Student: The target is a DUF2513 domain-containing protein from Vibrio: MKRDMALIRRLLLSIEKHPDRISGFNFENYKPEDINYHVALLIDAGLLEGDYVRSHSSSSMAPARFVITSMTWAGHEFLDNLRQEDVWNVIKTKFKDDSVATVIAVAKDLAANFAKKKLKGLMDENEP

The starting nanobody, numbered sequentially along its chain, is: EVQLVESGGGLVQAGGSLRLSCVASGIPSLKETNAWYRQPPGNERDWVATIEPDGSMYADSVKGRFTVSRDNAKNTLYLQMNSLEPEDTATYYCWDDKSKIWGQGTLVTVSS

The two are predicted to dock like this:
């Protein structure tokens, strides 16, 4: 299964809106197998709380079923960085093939750097 | 002004089906995020299903039995409810996220 950062971002945005138990998604451009694989990835990475049932086939990484109970604090922090347009533009173009762990760290650093630029701009506007 | 009006509720036997409708008048057109919630008697309001321009999502309790859809030409949100169980007894509400408006609700009673 290929990791898809756009799908990860889409999932996190949707889950944030609905803090109740979620067991199904239907996204127009994604196969159910790809969605289920990414839900399991996010649970295993500690970004979501939930559970899933793996296929009994040892060759399949996509779970047959899942339930998401909540987004974790780490999930919220990652999403807050990833939703920013400046951060996402860099991630989707320069880091699309990197691991989820790498993207988490990069998104945090980018968000901090863009916040520093914004703060500096605000301080310069206030100088006499 | 914006109004959401649900209909299609009623009494049905377990195993039966119902289709709820929610008609929007005024603005909004139902194009962005819309949802169904339900409030069982004496309980908190629970999320049921959400529809967005590029997908839908379902609560664990209804997955495989309920389907959310909408008809842009009729400005109407639907909830198809199949294999109904007594636990599905609730007042069902539609929600429009853009306008932050609830409908008034339609009662569904599922008898055993």

Tutor: Every structure and binding outcome here is predicted rather than measured.

Student: Does the binder's D54Q variant lose or gain affinity relative to the start, our reference?

Tutor: It loses predicted affinity. D54 forms a salt bridge with target R10 and a backbone hydrogen bond with target E28. With glutamine, no reliable binding arrangement emerges, so the cause is unclear.

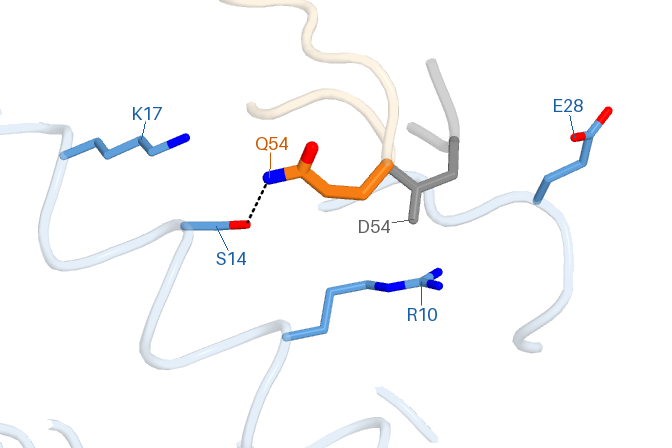
D54Q is shown with the old side chain gray, the new one orange, and target R10, S14, K17 and E28 blue. In every panel, a dashed line is a polar contact in that particular model; only those that persist from model to model count as bonds in the text.

Student: Tell me if Y58W compromises binding.

Tutor: It doesn't; it strengthens predicted binding and becomes the reference. Tryptophan keeps tyrosine's backbone hydrogen bonds with target S23 and G24, and also lies against target G24, F25 and N26. Its larger ring probably covers this strand better, though binder K63 loses contact with G24.

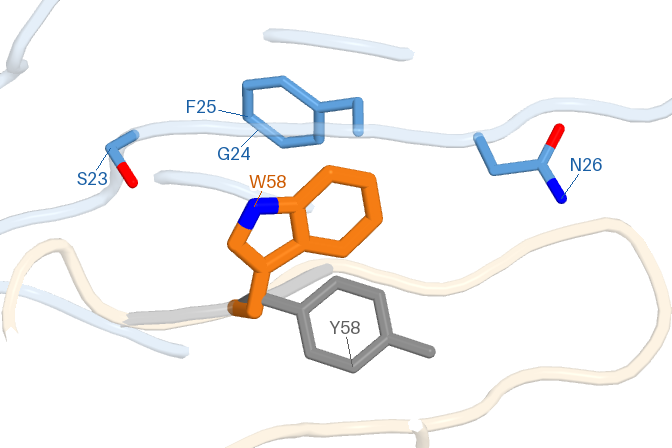
Y58W is shown beside target S23, G24, F25 and N26.

Student: Does D54K improve binding?

Tutor: No, it's predicted to be roughly neutral, so D54 stays. Lysine trades the salt bridge to target R10 for a backbone hydrogen bond, and rests against target E28 while keeping their backbone bond. Tolerance of a reversed charge suggests the bridge is dispensable here.

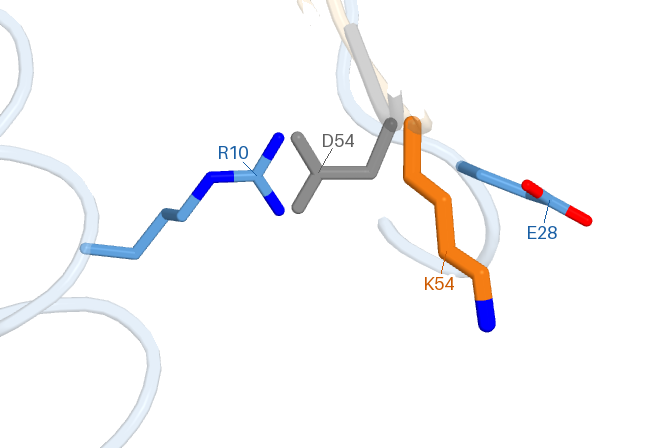
D54K is shown with target R10 and E28.

Student: Characterise the effect of T33P+D54E.

Tutor: Very unfavourable: modelled binding suffers greatly. Proline in CDR1 loses T33's hydrogen bond to target K17. Glutamate keeps the backbone bond to target E28 but, despite its charge, loses the bridge to target R10. Neither change can be blamed separately.

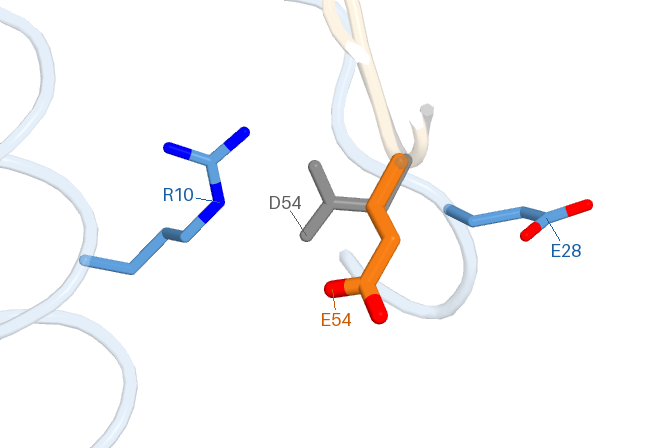
D54E is shown with target R10 and E28.

Student: Consider D54G. Does it raise, lower or preserve binding?

Tutor: It roughly preserves predicted binding, and the reference stands. Glycine keeps the backbone bond to target E28, which needs no side chain. The bridge to target R10 goes, as does binder T33's bond to target K17, but binder P53 gains a backbone hydrogen bond to R10, perhaps compensating.

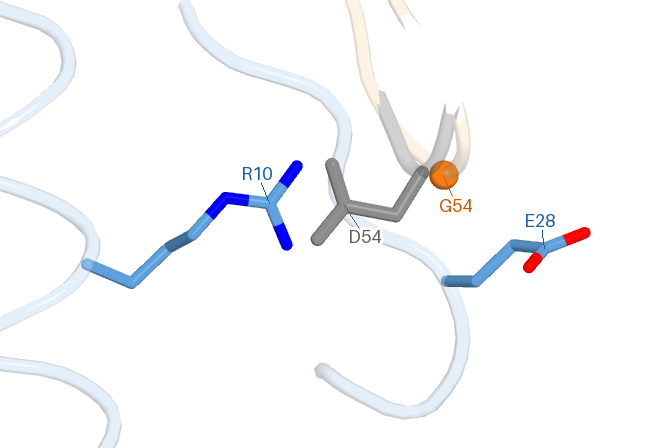
D54G is shown near target R10 and E28.

Student: Does M57Y+W58S lose or gain affinity?

Tutor: It loses a great deal of predicted affinity. In the reference, M57 nestles against target S14, H18 and F25, while W58 covers target G24 through N26. The variant cannot be placed with confidence. A rigid tyrosine may fit poorly where flexible methionine sits, and serine lacks tryptophan's broad surface.

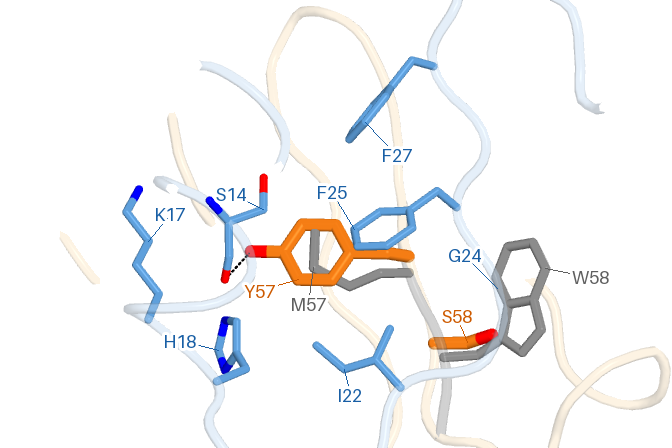
M57Y+W58S is shown with target S14, H18, I22, G24 and F25.

Student: Tell me if S56T+M57I compromises binding.

Tutor: No, computed binding strengthens, and both changes enter the reference. Threonine keeps serine's backbone bond with target N26. Isoleucine retains target F25 and exchanges methionine's contacts with target S14 and H18 for I22, while binder A59 gains a backbone hydrogen bond to target S23. A branched hydrocarbon plausibly suits the greasy I22 and F25, but neither change is tested alone.

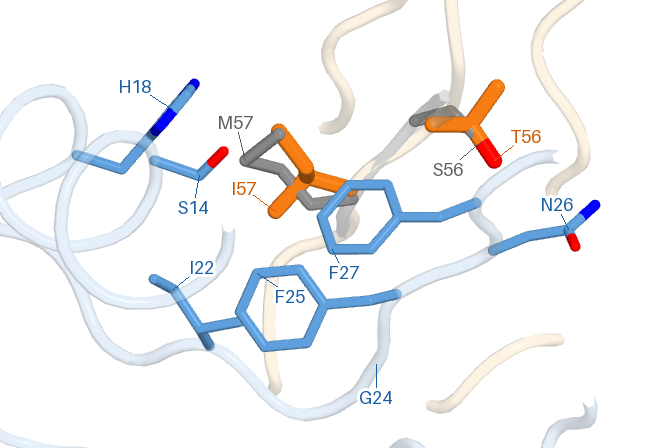
S56T+M57I is shown with target S14, H18, I22, F25 and N26.

Student: Does G55S improve binding?

Tutor: No, it makes predicted binding worse. Glycine only grazes target N26 and F27, whereas serine contacts F27 and hydrogen-bonds to target R10. However, binder D54 now lies near target E28, and repulsion between these acids may outweigh the additions.

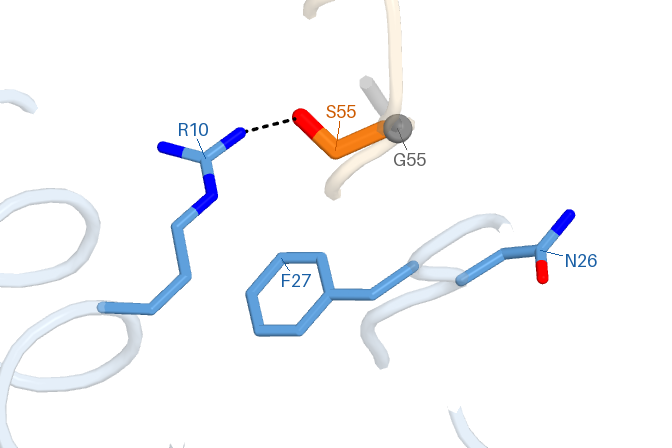
G55S is shown beside target R10, N26 and F27.

Student: Characterise the effect of D54F+G55F.

Tutor: Strongly unfavourable: predicted binding falls sharply. D54's bonds to target R10 and E28 and G55's light touch on target N26 and F27 give way to an uncertain complex. Adjacent bulky rings might disrupt this part of CDR2, but that is conjecture.

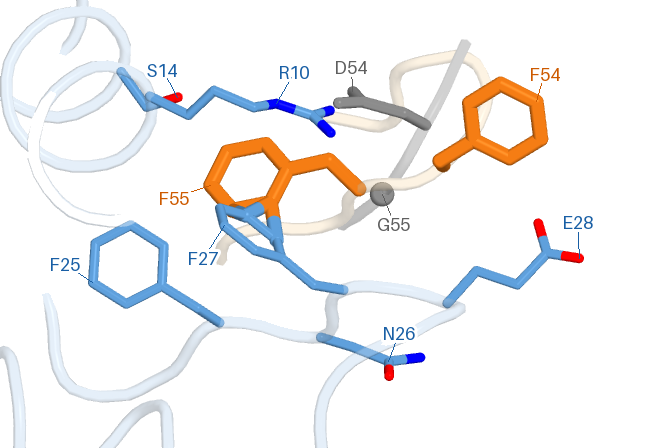
D54F+G55F is shown with target R10, N26, F27 and E28.

Student: Consider D54P. Does it raise, lower or preserve binding?

Tutor: It greatly lowers modelled binding. Proline touches target R10 and E28 and keeps the E28 backbone bond. But the salt bridges from binder D54 and E52 to R10 vanish, along with binder A59's bond to target S23. Proline's constrained backbone may disturb the surrounding loop.

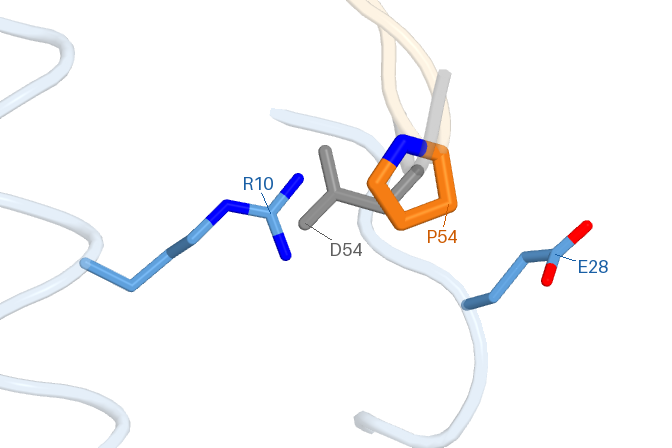
D54P is shown beside target R10 and E28.

Student: Does D54T+I57S lose or gain affinity?

Tutor: It is predicted to lose heavily. The changes remove the acid that pairs with target R10 and the hydrocarbon that meets target I22 and F25, and no dependable arrangement remains. Small, polar serine probably suits that patch poorly, though threonine may contribute to the loss.

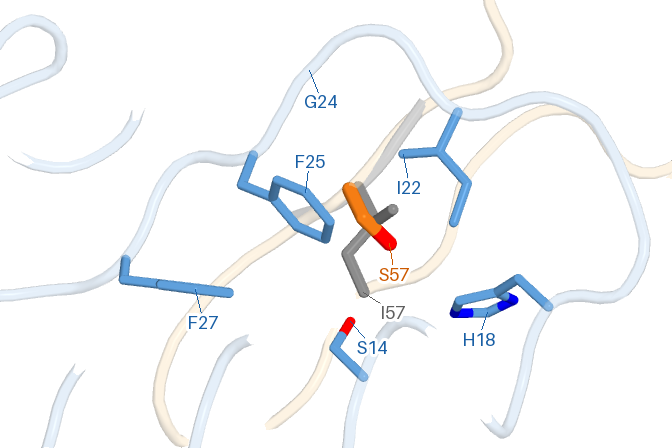
I57S is shown with target S14, H18, I22 and F25.

Student: Tell me if W58S+A59Q compromises binding.

Tutor: Yes, predicted binding is severely compromised. Serine keeps the backbone bonds with target S23 and G24 but loses tryptophan's packing across target S23 through F25. Glutamine loses alanine's backbone bond to S23 and merely brushes target D20, R21 and S23. Backbone pairing at binder position 58 appears insufficient by itself.

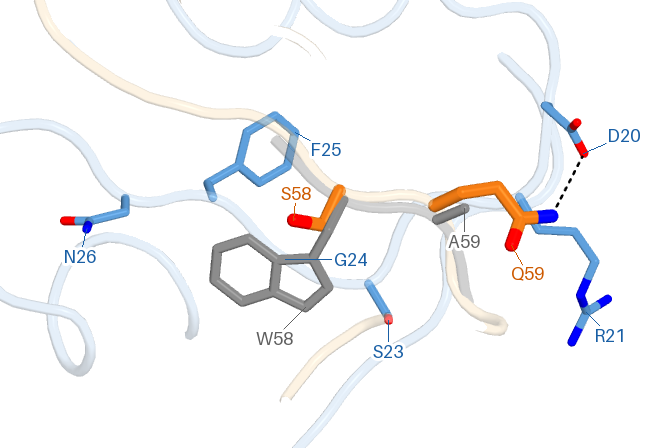
W58S+A59Q is shown with target D20, R21, S23, G24 and F25.

Student: Does W58T+A59K improve binding?

Tutor: No, computed binding worsens. Threonine preserves the backbone pairing, but its packing shrinks to target G24. Lysine gives up the backbone bond to target S23 and forms a salt bridge with target D20, which also ends up near the like-charged binder D46. The bridge apparently cannot offset those costs.

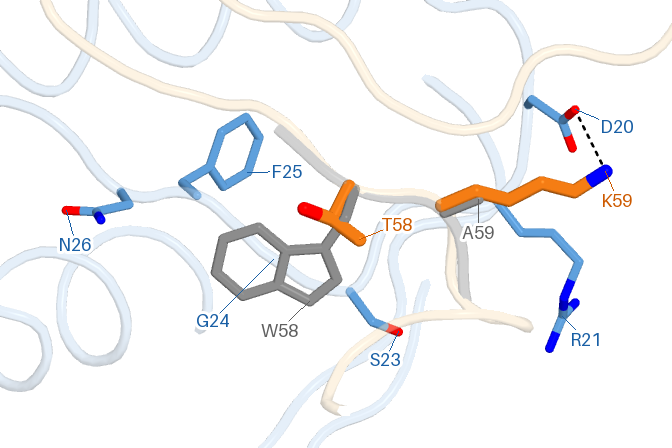
W58T+A59K is shown beside target D20, S23, G24 and F25.

Student: Characterise the effect of T50V.

Tutor: Unfavourable: predicted binding suffers. Valine is shaped like threonine and still touches target H18 from CDR2, but has no hydroxyl to hydrogen-bond with it. Binder E52 picks up a bond to H18, while binder W47 loses its packing there. The missing hydroxyl or this rearrangement could be responsible.

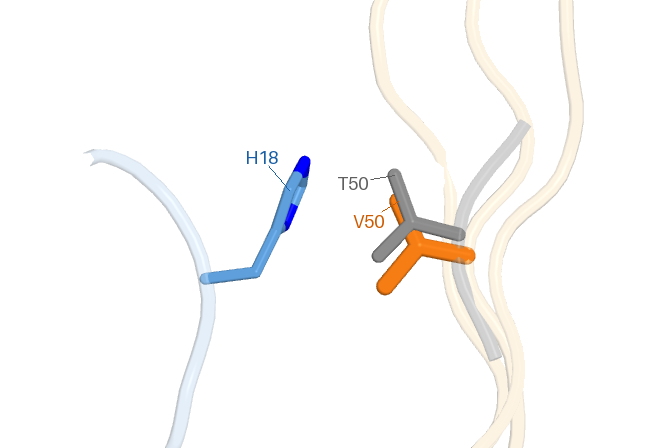
T50V is shown with target H18.

Student: Consider G55A+I57L. Does it raise, lower or preserve binding?

Tutor: It sharply lowers expected binding. Alanine makes firmer contact than glycine with target F27. Leucine keeps target F25 but leaves I22 for S14 and H18, resembling the earlier methionine. Losing I22 may matter, but the contacts don't explain so large a drop.

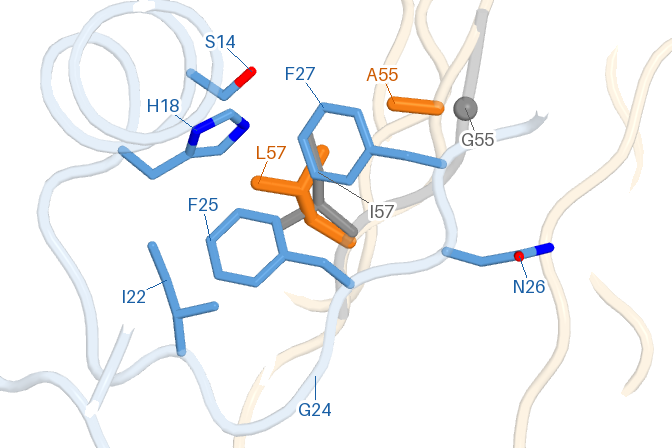
G55A+I57L is shown with target S14, H18, I22, F25 and F27.

Student: Does D54N lose or gain affinity?

Tutor: It loses predicted affinity. Uncharged asparagine keeps the backbone bond with target E28 and drops the bridge to target R10. Yet glycine and lysine drop it harmlessly in an earlier reference, so the bridge alone is an incomplete explanation.

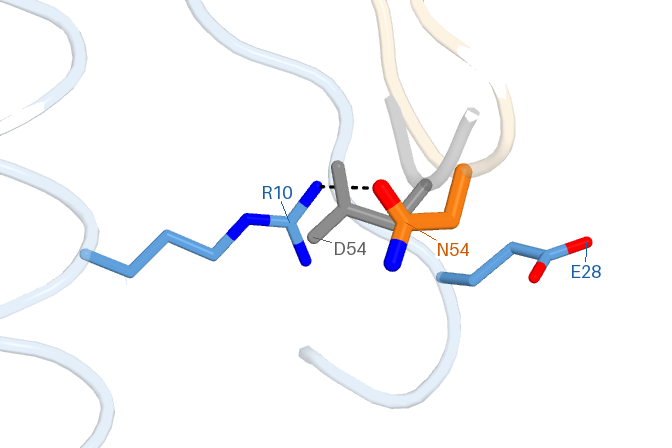
D54N is shown near target R10 and E28.

Student: Tell me if G55Y+A59G compromises binding.

Tutor: It doesn't; predicted binding strengthens, making this the reference. Where G55 only skims target N26 and F27, tyrosine settles against target S14, H18 and F27. G59 keeps alanine's backbone bond to target S23. Binder E52 takes over from binder T50 in hydrogen-bonding to H18 and loses its bridge to target R10. The added aromatic packing plausibly helps, though A59G may share the credit.

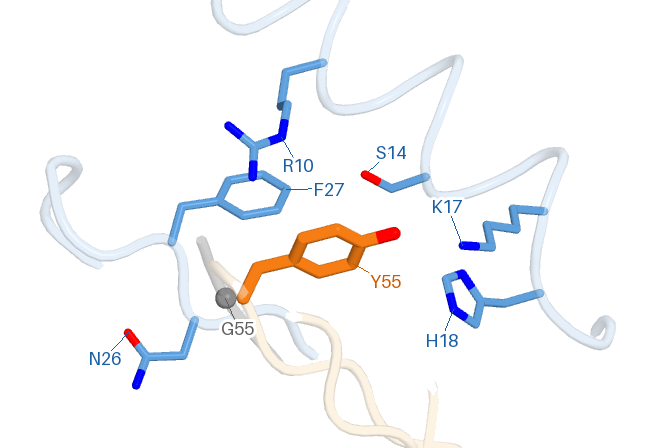
G55Y is shown with target S14, H18, N26 and F27.

Student: Which design is best overall?

Tutor: The one carrying G55Y+S56T+M57I+Y58W+A59G, all in CDR2. It is predicted to bind far better than the start, with a confidently modelled interface.

Its sequence is: EVQLVESGGGLVQAGGSLRLSCVASGIPSLKETNAWYRQPPGNERDWVATIEPDYTIWGDSVKGRFTVSRDNAKNTLYLQMNSLEPEDTATYYCWDDKSKIWGQGTLVTVSS

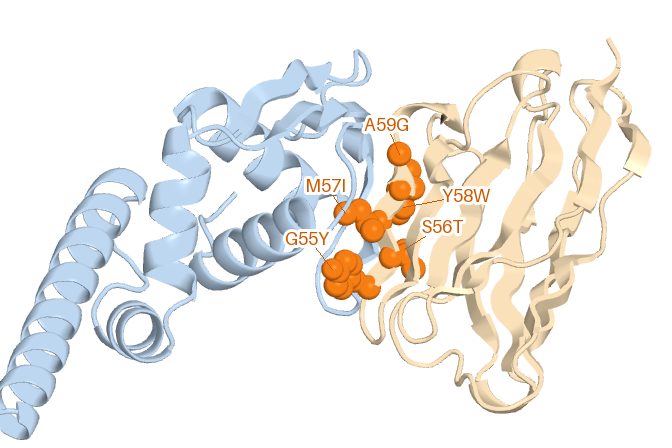
The whole final complex is shown with the target pale blue, the binder pale orange, and side chains that differ from the start as orange spheres.

Student: What does this target want from a binder?

Tutor: The predictions favor backbone pairing along the target's strand from R21 to N26, supplied by binder T56, W58, G59 and framework D60. On that foundation, they favor a broad aromatic at binder position 58, over target G24 through N26. They also favor isoleucine at 57, against target I22 and F25, and tyrosine at 55, reaching target S14, H18 and F27, though these gains come paired with T56 and G59 respectively.

Around this core, binder W47 and T50 meet target H18, with threonine preferred to valine at 50. Binder acids E52, D54 and D60 pair with target K17, R10 and R21 respectively. Nothing tried at 54 beats aspartate, although glycine and lysine roughly match it in one setting.

The predictions argue against proline, asparagine or glutamine at binder position 54, serine at 55, and the combinations that shrink W58 or put serine, leucine or tyrosine at 57. They favor keeping backbone pairing and close side-chain packing together, since an added hydrogen bond or salt bridge can still accompany weaker modelled binding.